# Tuning a Minibinder Against a Nitroreductase Domain, Mutation by Mutation

The target is a nitroreductase domain-containing protein from Lachnospiraceae.

Target sequence: MNQTIRQLYDRKSVRVFTDEPITYDEKQMILTSALQAPTAGNMTLYSILDIQEQSLKDELAKRCDNQPFIAKAPLVLIFLVDFQKWYDIFNAYCEESPKIEEADLFLASQDCVIAAQNAVVAAQSMGIGSCYIGDIMENFEINRKLLHLPKYALPYSMVVFGKPTQ

Starting binder, a minibinder of 80 residues: MRFFEPSLPALAAVLARLFGISDDEAAEKLAKAFARAFFDDDDDNGGRIKIIIAVPKFNPDDDDDDDAEALLRRLRRFLR

No lab measurement stands behind what follows: the structures are computed, and each effect is called from how a structure prediction model scores the interface.

## The loops on either side of the strand's approach

The first mutant carries Phe38Asn and Asn45Met. Phe38, in the loop after the binder's second helix, rests against the target's Pro150. Asn45, in the loop leading to the binder's strand, has no lasting contact.

Looking at Phe38Asn with Asn45Met, the predicted binding verdict is favorable, and both mutations enter the working design. Asn38 touches nothing steadily, while Met45 now lies against the target's His148. A likely reason is that a greasy side chain has replaced a polar one that was idle, though the pair was never separated.

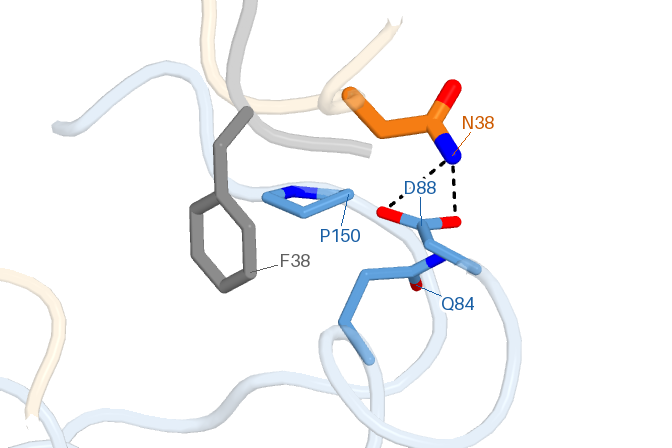
Phe38Asn, with the old side chain in gray, the new one in orange and the target's Gln84, Asp88 and Pro150 in blue. Each close-up shows one of several predicted models, with close polar atoms joined by dashes; the text follows the consensus of the predictions, so the two can differ.

## The strand and the helices behind it

The next mutant combines Ile49Tyr and Arg74Ser. Ile49, on the binder's strand, nestles among the target's Leu49, Ile51, Leu56 and Leu147. Arg74, on the third helix, sits over Met43 and forms a salt bridge with Asp104 of the target.

The model suggests that Ile49Tyr plus Arg74Ser leaves affinity for the target higher than before, so both are kept. Tyr49 holds on to Leu49, Ile51 and Leu147, and its side chain adds a hydrogen bond to the backbone of Leu147. Ser74 keeps Met43 but loses the salt bridge. Tyrosine probably helps by being both aromatic and polar, but the contacts can't rule out a contribution from Ser74.

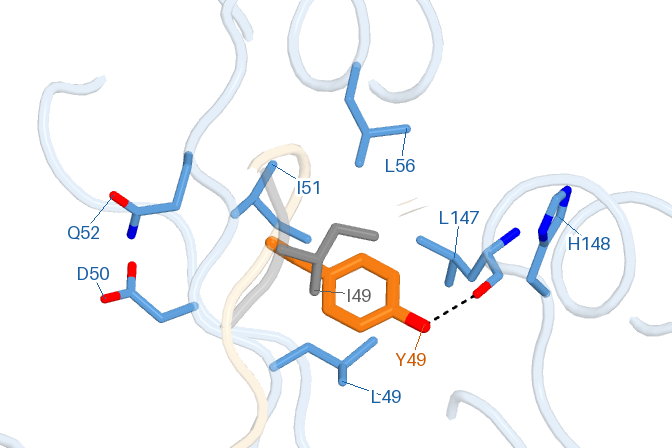
Ile49Tyr beside the target's Leu49, Ile51, Leu56 and Leu147.

The same strand is changed again with Tyr49Trp and Ile51Met. Tyr49 has the contacts just described; Ile51 lies against the target's Leu49.

Tyr49Trp and Ile51Met, when placed in the working design, are predicted to leave binding to the target about where it was, and they are not carried forward. Trp49 reproduces every contact of Tyr49, including the hydrogen bond, and Met51 adds Ser47. Elsewhere, Asn38 gives up a hydrogen bond to Asp88, and Phe39 pulls away from Leu80 and Asp82. These gains and losses may simply cancel.

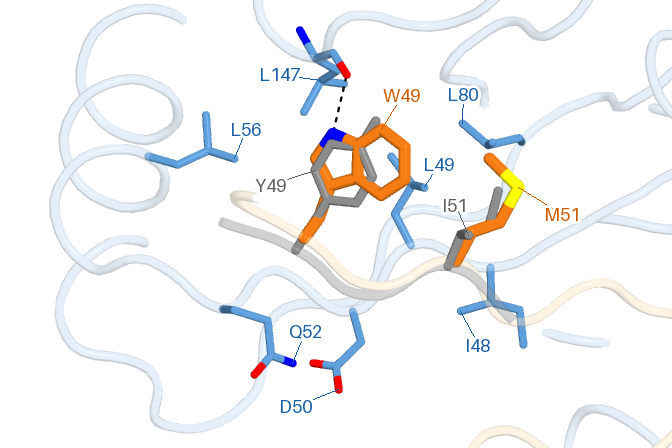
Tyr49Trp and Ile51Met beside the target's Leu49, Leu80 and Leu147.

Another mutant joins Ala33Val, Ile51Phe and Phe78Arg. Ala33, on the second helix, meets the target's Ile89. Ile51 still meets Leu49. Phe78, near the end of the third helix, lies among Met43, Trp86, Phe90, Pro98 and Ile100, and its backbone pairs with that of Lys99.

What Ala33Val, Ile51Phe and Phe78Arg do together, basically, is boost predicted binding, and all three join the working design. Val33 adds Asp88, and Phe51 now reaches Ser47, Leu49 and Leu80. Arg78 drops Trp86 and Ile100 but gains a salt bridge with Asp104. Opposite charges meeting there, and more greasy surface at position 51, are plausible reasons; the trio doesn't show which matters most.

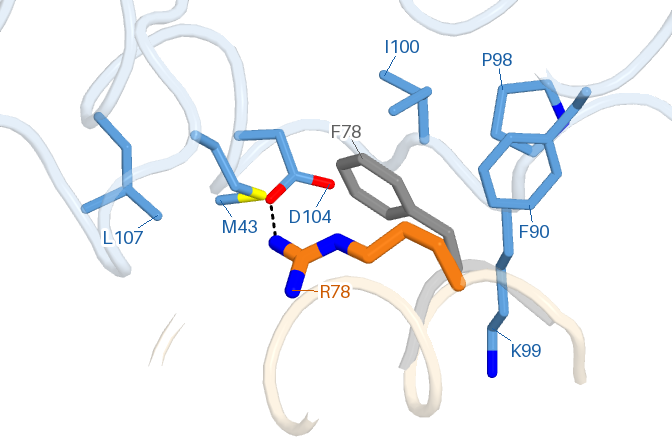
Phe78Arg beside the target's Met43, Phe90, Pro98 and Asp104.

## The strand's approach and the second helix

Asp44Glu and Lys50Thr come next. Asp44, in the loop before the strand, has no lasting contact. Lys50, on the strand, pairs backbone to backbone with the target's Asp50 and leans on Gln52.

Looking at Asp44Glu with Lys50Thr, the predicted verdict is neutral, and the working design stays as it was. Glu44 only grazes His148. Thr50 keeps the backbone pairing and trades its contact with Gln52 for a hydrogen bond. One polar side chain has replaced another at each site, which may be why so little changes.

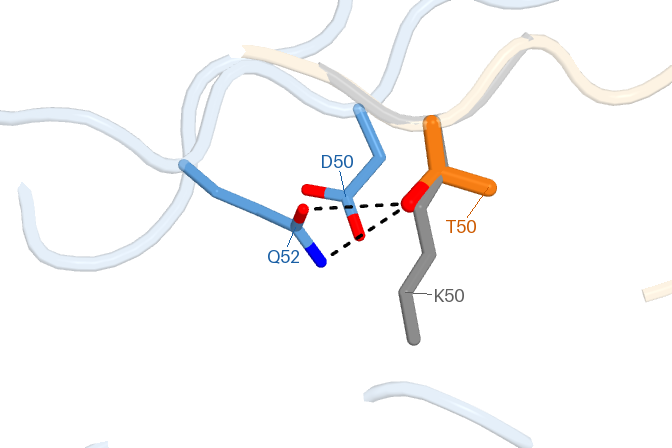
Lys50Thr beside the target's Asp50 and Gln52.

The following mutant pairs Ala26Ile with Gly47Ala. Ala26, on the second helix, gives a backbone hydrogen bond to the target's Tyr93. Gly47, in the loop before the strand, lightly brushes Gln52 and Glu53.

The model suggests that Ala26Ile with Gly47Ala leaves affinity for the target far lower than before, so neither is kept. Ala47 touches what Gly47 did. Ile26 lies against Tyr93, but its backbone hydrogen bond is gone, as is the one from Leu30. The bulkier side chain may disturb this close contact, though Gly47Ala was not tested apart.

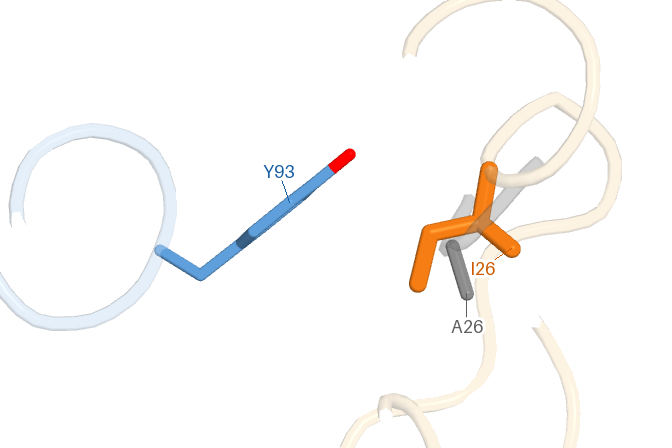
Ala26Ile beside the target's Tyr93.

## The first loop, the strand and the third helix

Phe3Tyr and Phe51Tyr each add a hydroxyl. Phe3, in the binder's opening loop, touches the target's Leu31 and Leu35; Phe51 covers Ser47, Leu49 and Leu80.

Phe3Tyr and Phe51Tyr, when placed in the working design, are predicted to leave binding to the target about where it was, and they are set aside. Tyr3 loses Leu31. Tyr51 keeps its neighbors, adds Pro150 and forms a hydrogen bond with Asp82. The polar gain at one site may be offset by the lost greasy contact at the other.

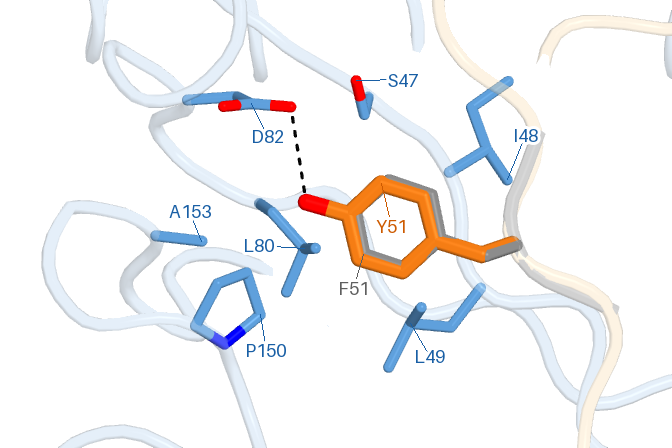
Phe51Tyr beside the target's Ser47, Leu49, Leu80, Asp82 and Pro150.

Ile52Leu and Leu75Trp are tried together. Ile52, on the strand, contacts the target's Leu31 and Ile48 and pairs with the backbone of Ile48. Leu75, on the third helix, sits against Trp86 and Phe90.

What Ile52Leu and Leu75Trp do, basically, is reduce predicted binding by a large margin, and the working design is unchanged. Leu52 keeps all its contacts. Trp75 gains many, reaching Met43, Leu45, Phe83, Pro98, Ile100 and Asp104 as well. The contacts alone therefore don't explain the drop; crowding by the much larger side chain is one possibility.

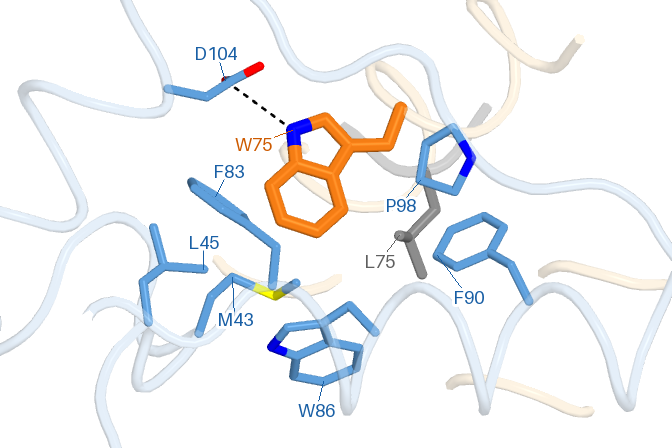
Leu75Trp beside the target's Met43, Phe83, Trp86, Phe90 and Asp104.

## The first helix, the second helix and the loop after the strand

Here Leu15Trp joins Ile53Trp. Leu15, on the first helix, contacts the target's Ile89 and Tyr93. Ile53, just past the strand, contacts Lys85.

Looking at Leu15Trp with Ile53Trp, the predicted verdict is strongly unfavorable, and neither is kept. Trp15 adds Trp86 and Phe90, and Trp53 adds Ile89, yet Phe3, Phe19 and Phe51 each lose a contact. Two large side chains may be pushing their neighbors out of place.

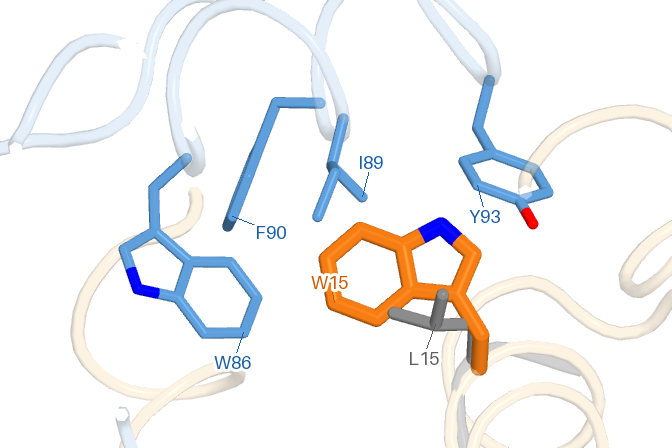
Leu15Trp beside the target's Trp86, Ile89, Phe90 and Tyr93.

Leu30Gly and Ala54Phe follow. Leu30, on the second helix, covers the target's Ile89 and gives a backbone hydrogen bond to Tyr93. Ala54, in the loop after the strand, meets Tyr46 and makes backbone hydrogen bonds to Thr44, Ser47 and Lys85.

The model suggests that Leu30Gly with Ala54Phe leaves affinity for the target far lower than before, and the working design stands. Gly30 keeps only the backbone bond. Phe54 gains Leu35 and Ile48 but loses the bond to Ser47. Missing greasy surface at position 30 and excess bulk at 54 are both reasonable suspects.

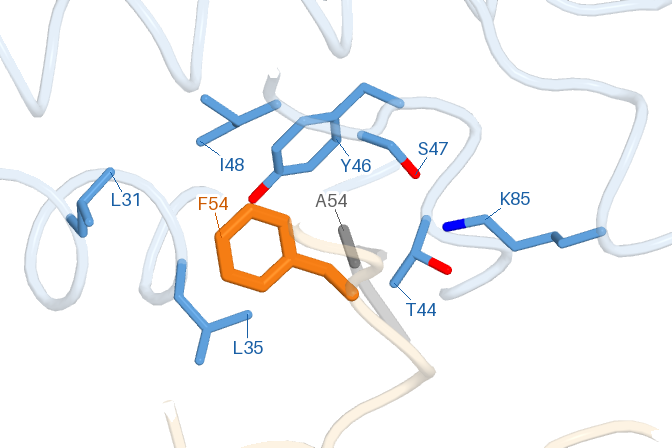
Ala54Phe beside the target's Leu35, Tyr46, Ser47, Ile48 and Lys85.

## The third helix and the first helix

Asp44Glu and Lys50Thr now return with Leu75Ile. Asp44 still lacks a lasting contact, Lys50 still pairs with Asp50 and leans on Gln52, and Leu75 still sits against Trp86 and Phe90.

Asp44Glu, Lys50Thr and Leu75Ile, when placed in the working design, shift predicted binding to the target very unfavorably, and none is kept. Glu44 now rests against His148, Thr50 bonds with Gln52 as before, and Ile75 keeps both of leucine's contacts. Because the first two mutations were neutral as a pair, suspicion falls on Leu75Ile. The contacts don't show why, but side-chain shape may matter here.

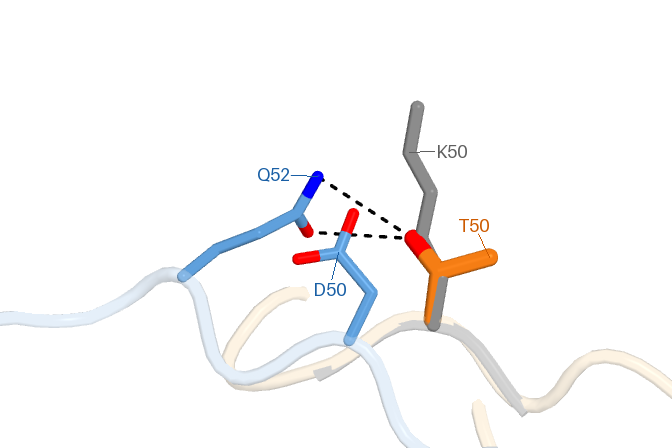
Lys50Thr, in the mutant that also carries Leu75Ile, beside the target's Asp50 and Gln52.

Leu15Tyr comes with Asp44Glu. Leu15 bridges the target's Ile89 and Tyr93, and Asp44 remains without a steady partner.

What Leu15Tyr and Asp44Glu do, basically, is reduce predicted binding by a large margin, so both are dropped. Tyr15 keeps Ile89 but loses Tyr93, and Glu44 finds no partner. Placing a polar hydroxyl in a greasy spot is a likely cost.

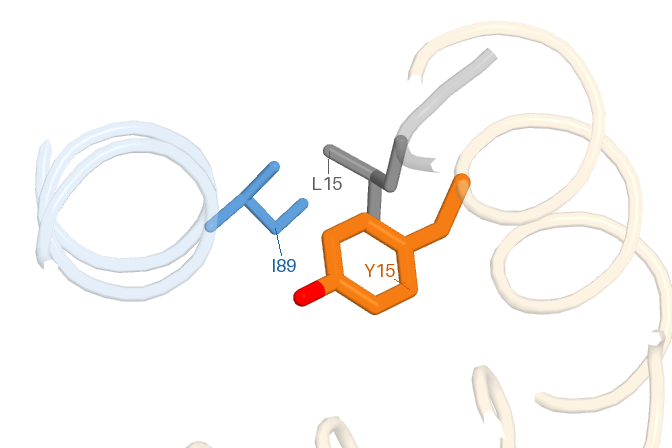
Leu15Tyr beside the target's Ile89.

Phe19Tyr, Phe51Ile and Ser74Thr form another trio. Phe19, on the first helix, touches the target's Phe90, Tyr93 and Cys94; Phe51 covers Ser47, Leu49 and Leu80; Ser74 touches Met43.

Looking at Phe19Tyr, Phe51Ile and Ser74Thr, the predicted verdict is strongly unfavorable, and the working design is unchanged. Tyr19 loses Phe90, Ile51 retains only Leu49, and Thr74 keeps Met43. Reduced greasy contact at positions 19 and 51 probably contributes, in shares that can't be told apart.

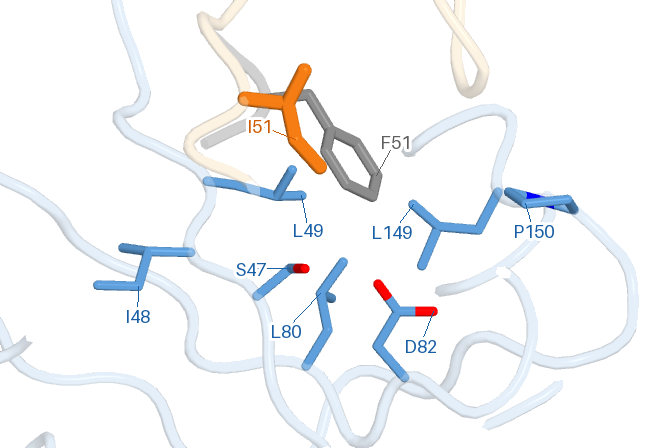
Phe51Ile beside the target's Ser47, Leu49 and Leu80.

## The second helix and the loops around the strand

Leu30Val and Ala54Leu revisit two positions. Leu30 covers the target's Ile89 as well as bonding to Tyr93, and Ala54 has its three backbone bonds and Tyr46.

The model suggests that Leu30Val with Ala54Leu leaves affinity for the target far lower than before, and neither is kept. Val30 loses Ile89 but keeps the backbone bond. Leu54 gains Leu35 yet retains only the backbone bond to Lys85. As with glycine and phenylalanine, too little side chain at 30 and too much at 54 would fit.

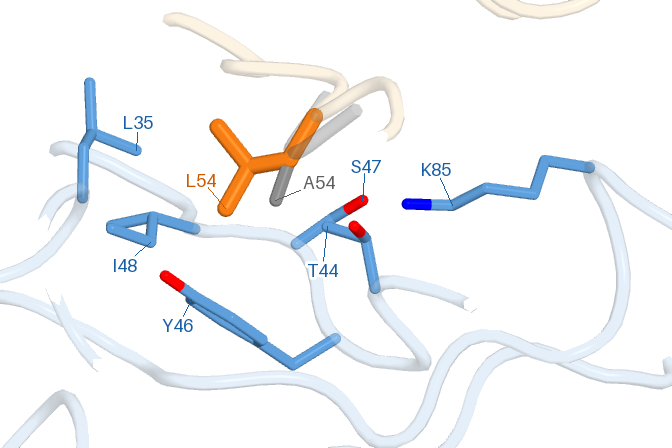
Ala54Leu beside the target's Leu35, Thr44, Tyr46, Ser47 and Lys85.

Phe3Ile, Tyr49His and Pro56Asn are made together. Phe3 touches the target's Leu31 and Leu35, Tyr49 has its greasy neighbors and its bond to the backbone of Leu147, and Pro56, in the loop after the strand, touches Trp86.

Phe3Ile, Tyr49His and Pro56Asn, when placed in the working design, shift predicted binding to the target very unfavorably, and all are rejected. The model does not settle on a trustworthy placement, so there are no new contacts to read. More polar side chains at 49 and 56 may be part of the reason.

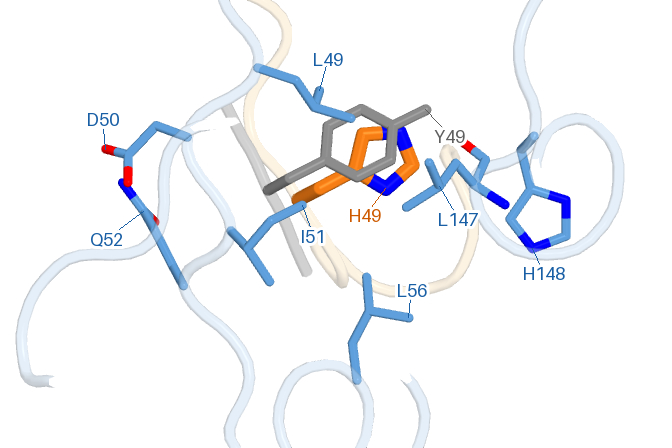
Tyr49His beside the target's Leu49, Ile51, Leu56 and Leu147.

## The finished interface

The overall best is the working design as it stood after Ala33Val, Ile51Phe and Phe78Arg. It also carries Phe38Asn, Asn45Met, Ile49Tyr and Arg74Ser, and it is predicted to bind far better than the starting binder.

Final binder: MRFFEPSLPALAAVLARLFGISDDEAAEKLAKVFARANFDDDDDMGGRYKFIIAVPKFNPDDDDDDDAEALLRSLRRRLR

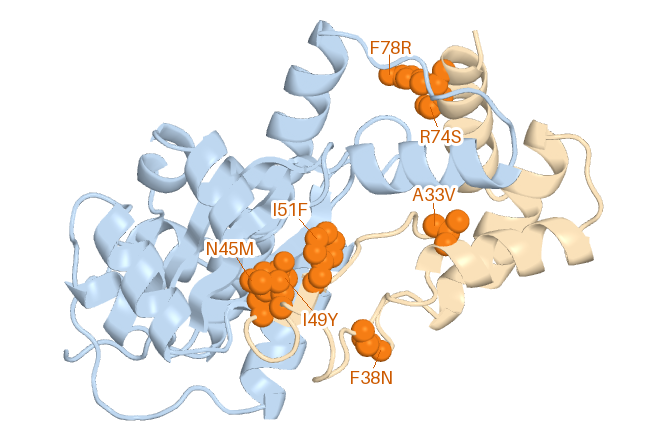
The whole complex, with the target in pale blue, the binder in pale orange and the side chains that differ from the start as orange spheres.

## What this target wants from a binder

The predictions favor a greasy core with a few well-placed polar contacts. On the helices, leucine looks best at 15, against Ile89 and Tyr93, and at 75, against Trp86 and Phe90. Tryptophan fares badly at both, as do tyrosine at 15 and isoleucine at 75, though always in company; the case against isoleucine is the clearest. Leucine at 30 also seems worth keeping, to cover Ile89.

On the strand, position 49 favors a large aromatic that can also bond to the backbone of Leu147: tyrosine and tryptophan both serve, while histidine appears only in a failing trio. Position 51 accepts phenylalanine or tyrosine across Ser47, Leu49 and Leu80. Position 50 tolerates lysine or threonine.

Small alanines seem to suit 26 and 54, where backbone hydrogen bonds bring the chains close; larger residues there come with lost bonds and poor predictions. At the edges, Met45 against His148 and Arg78 facing Asp104 both arrived in favorable mutants, so they are sensible choices, if not proven ones. Above all, avoid judging a mutation by contact count: Trp75 and Trp15 touch more of the target, yet their mutants are predicted to bind far worse.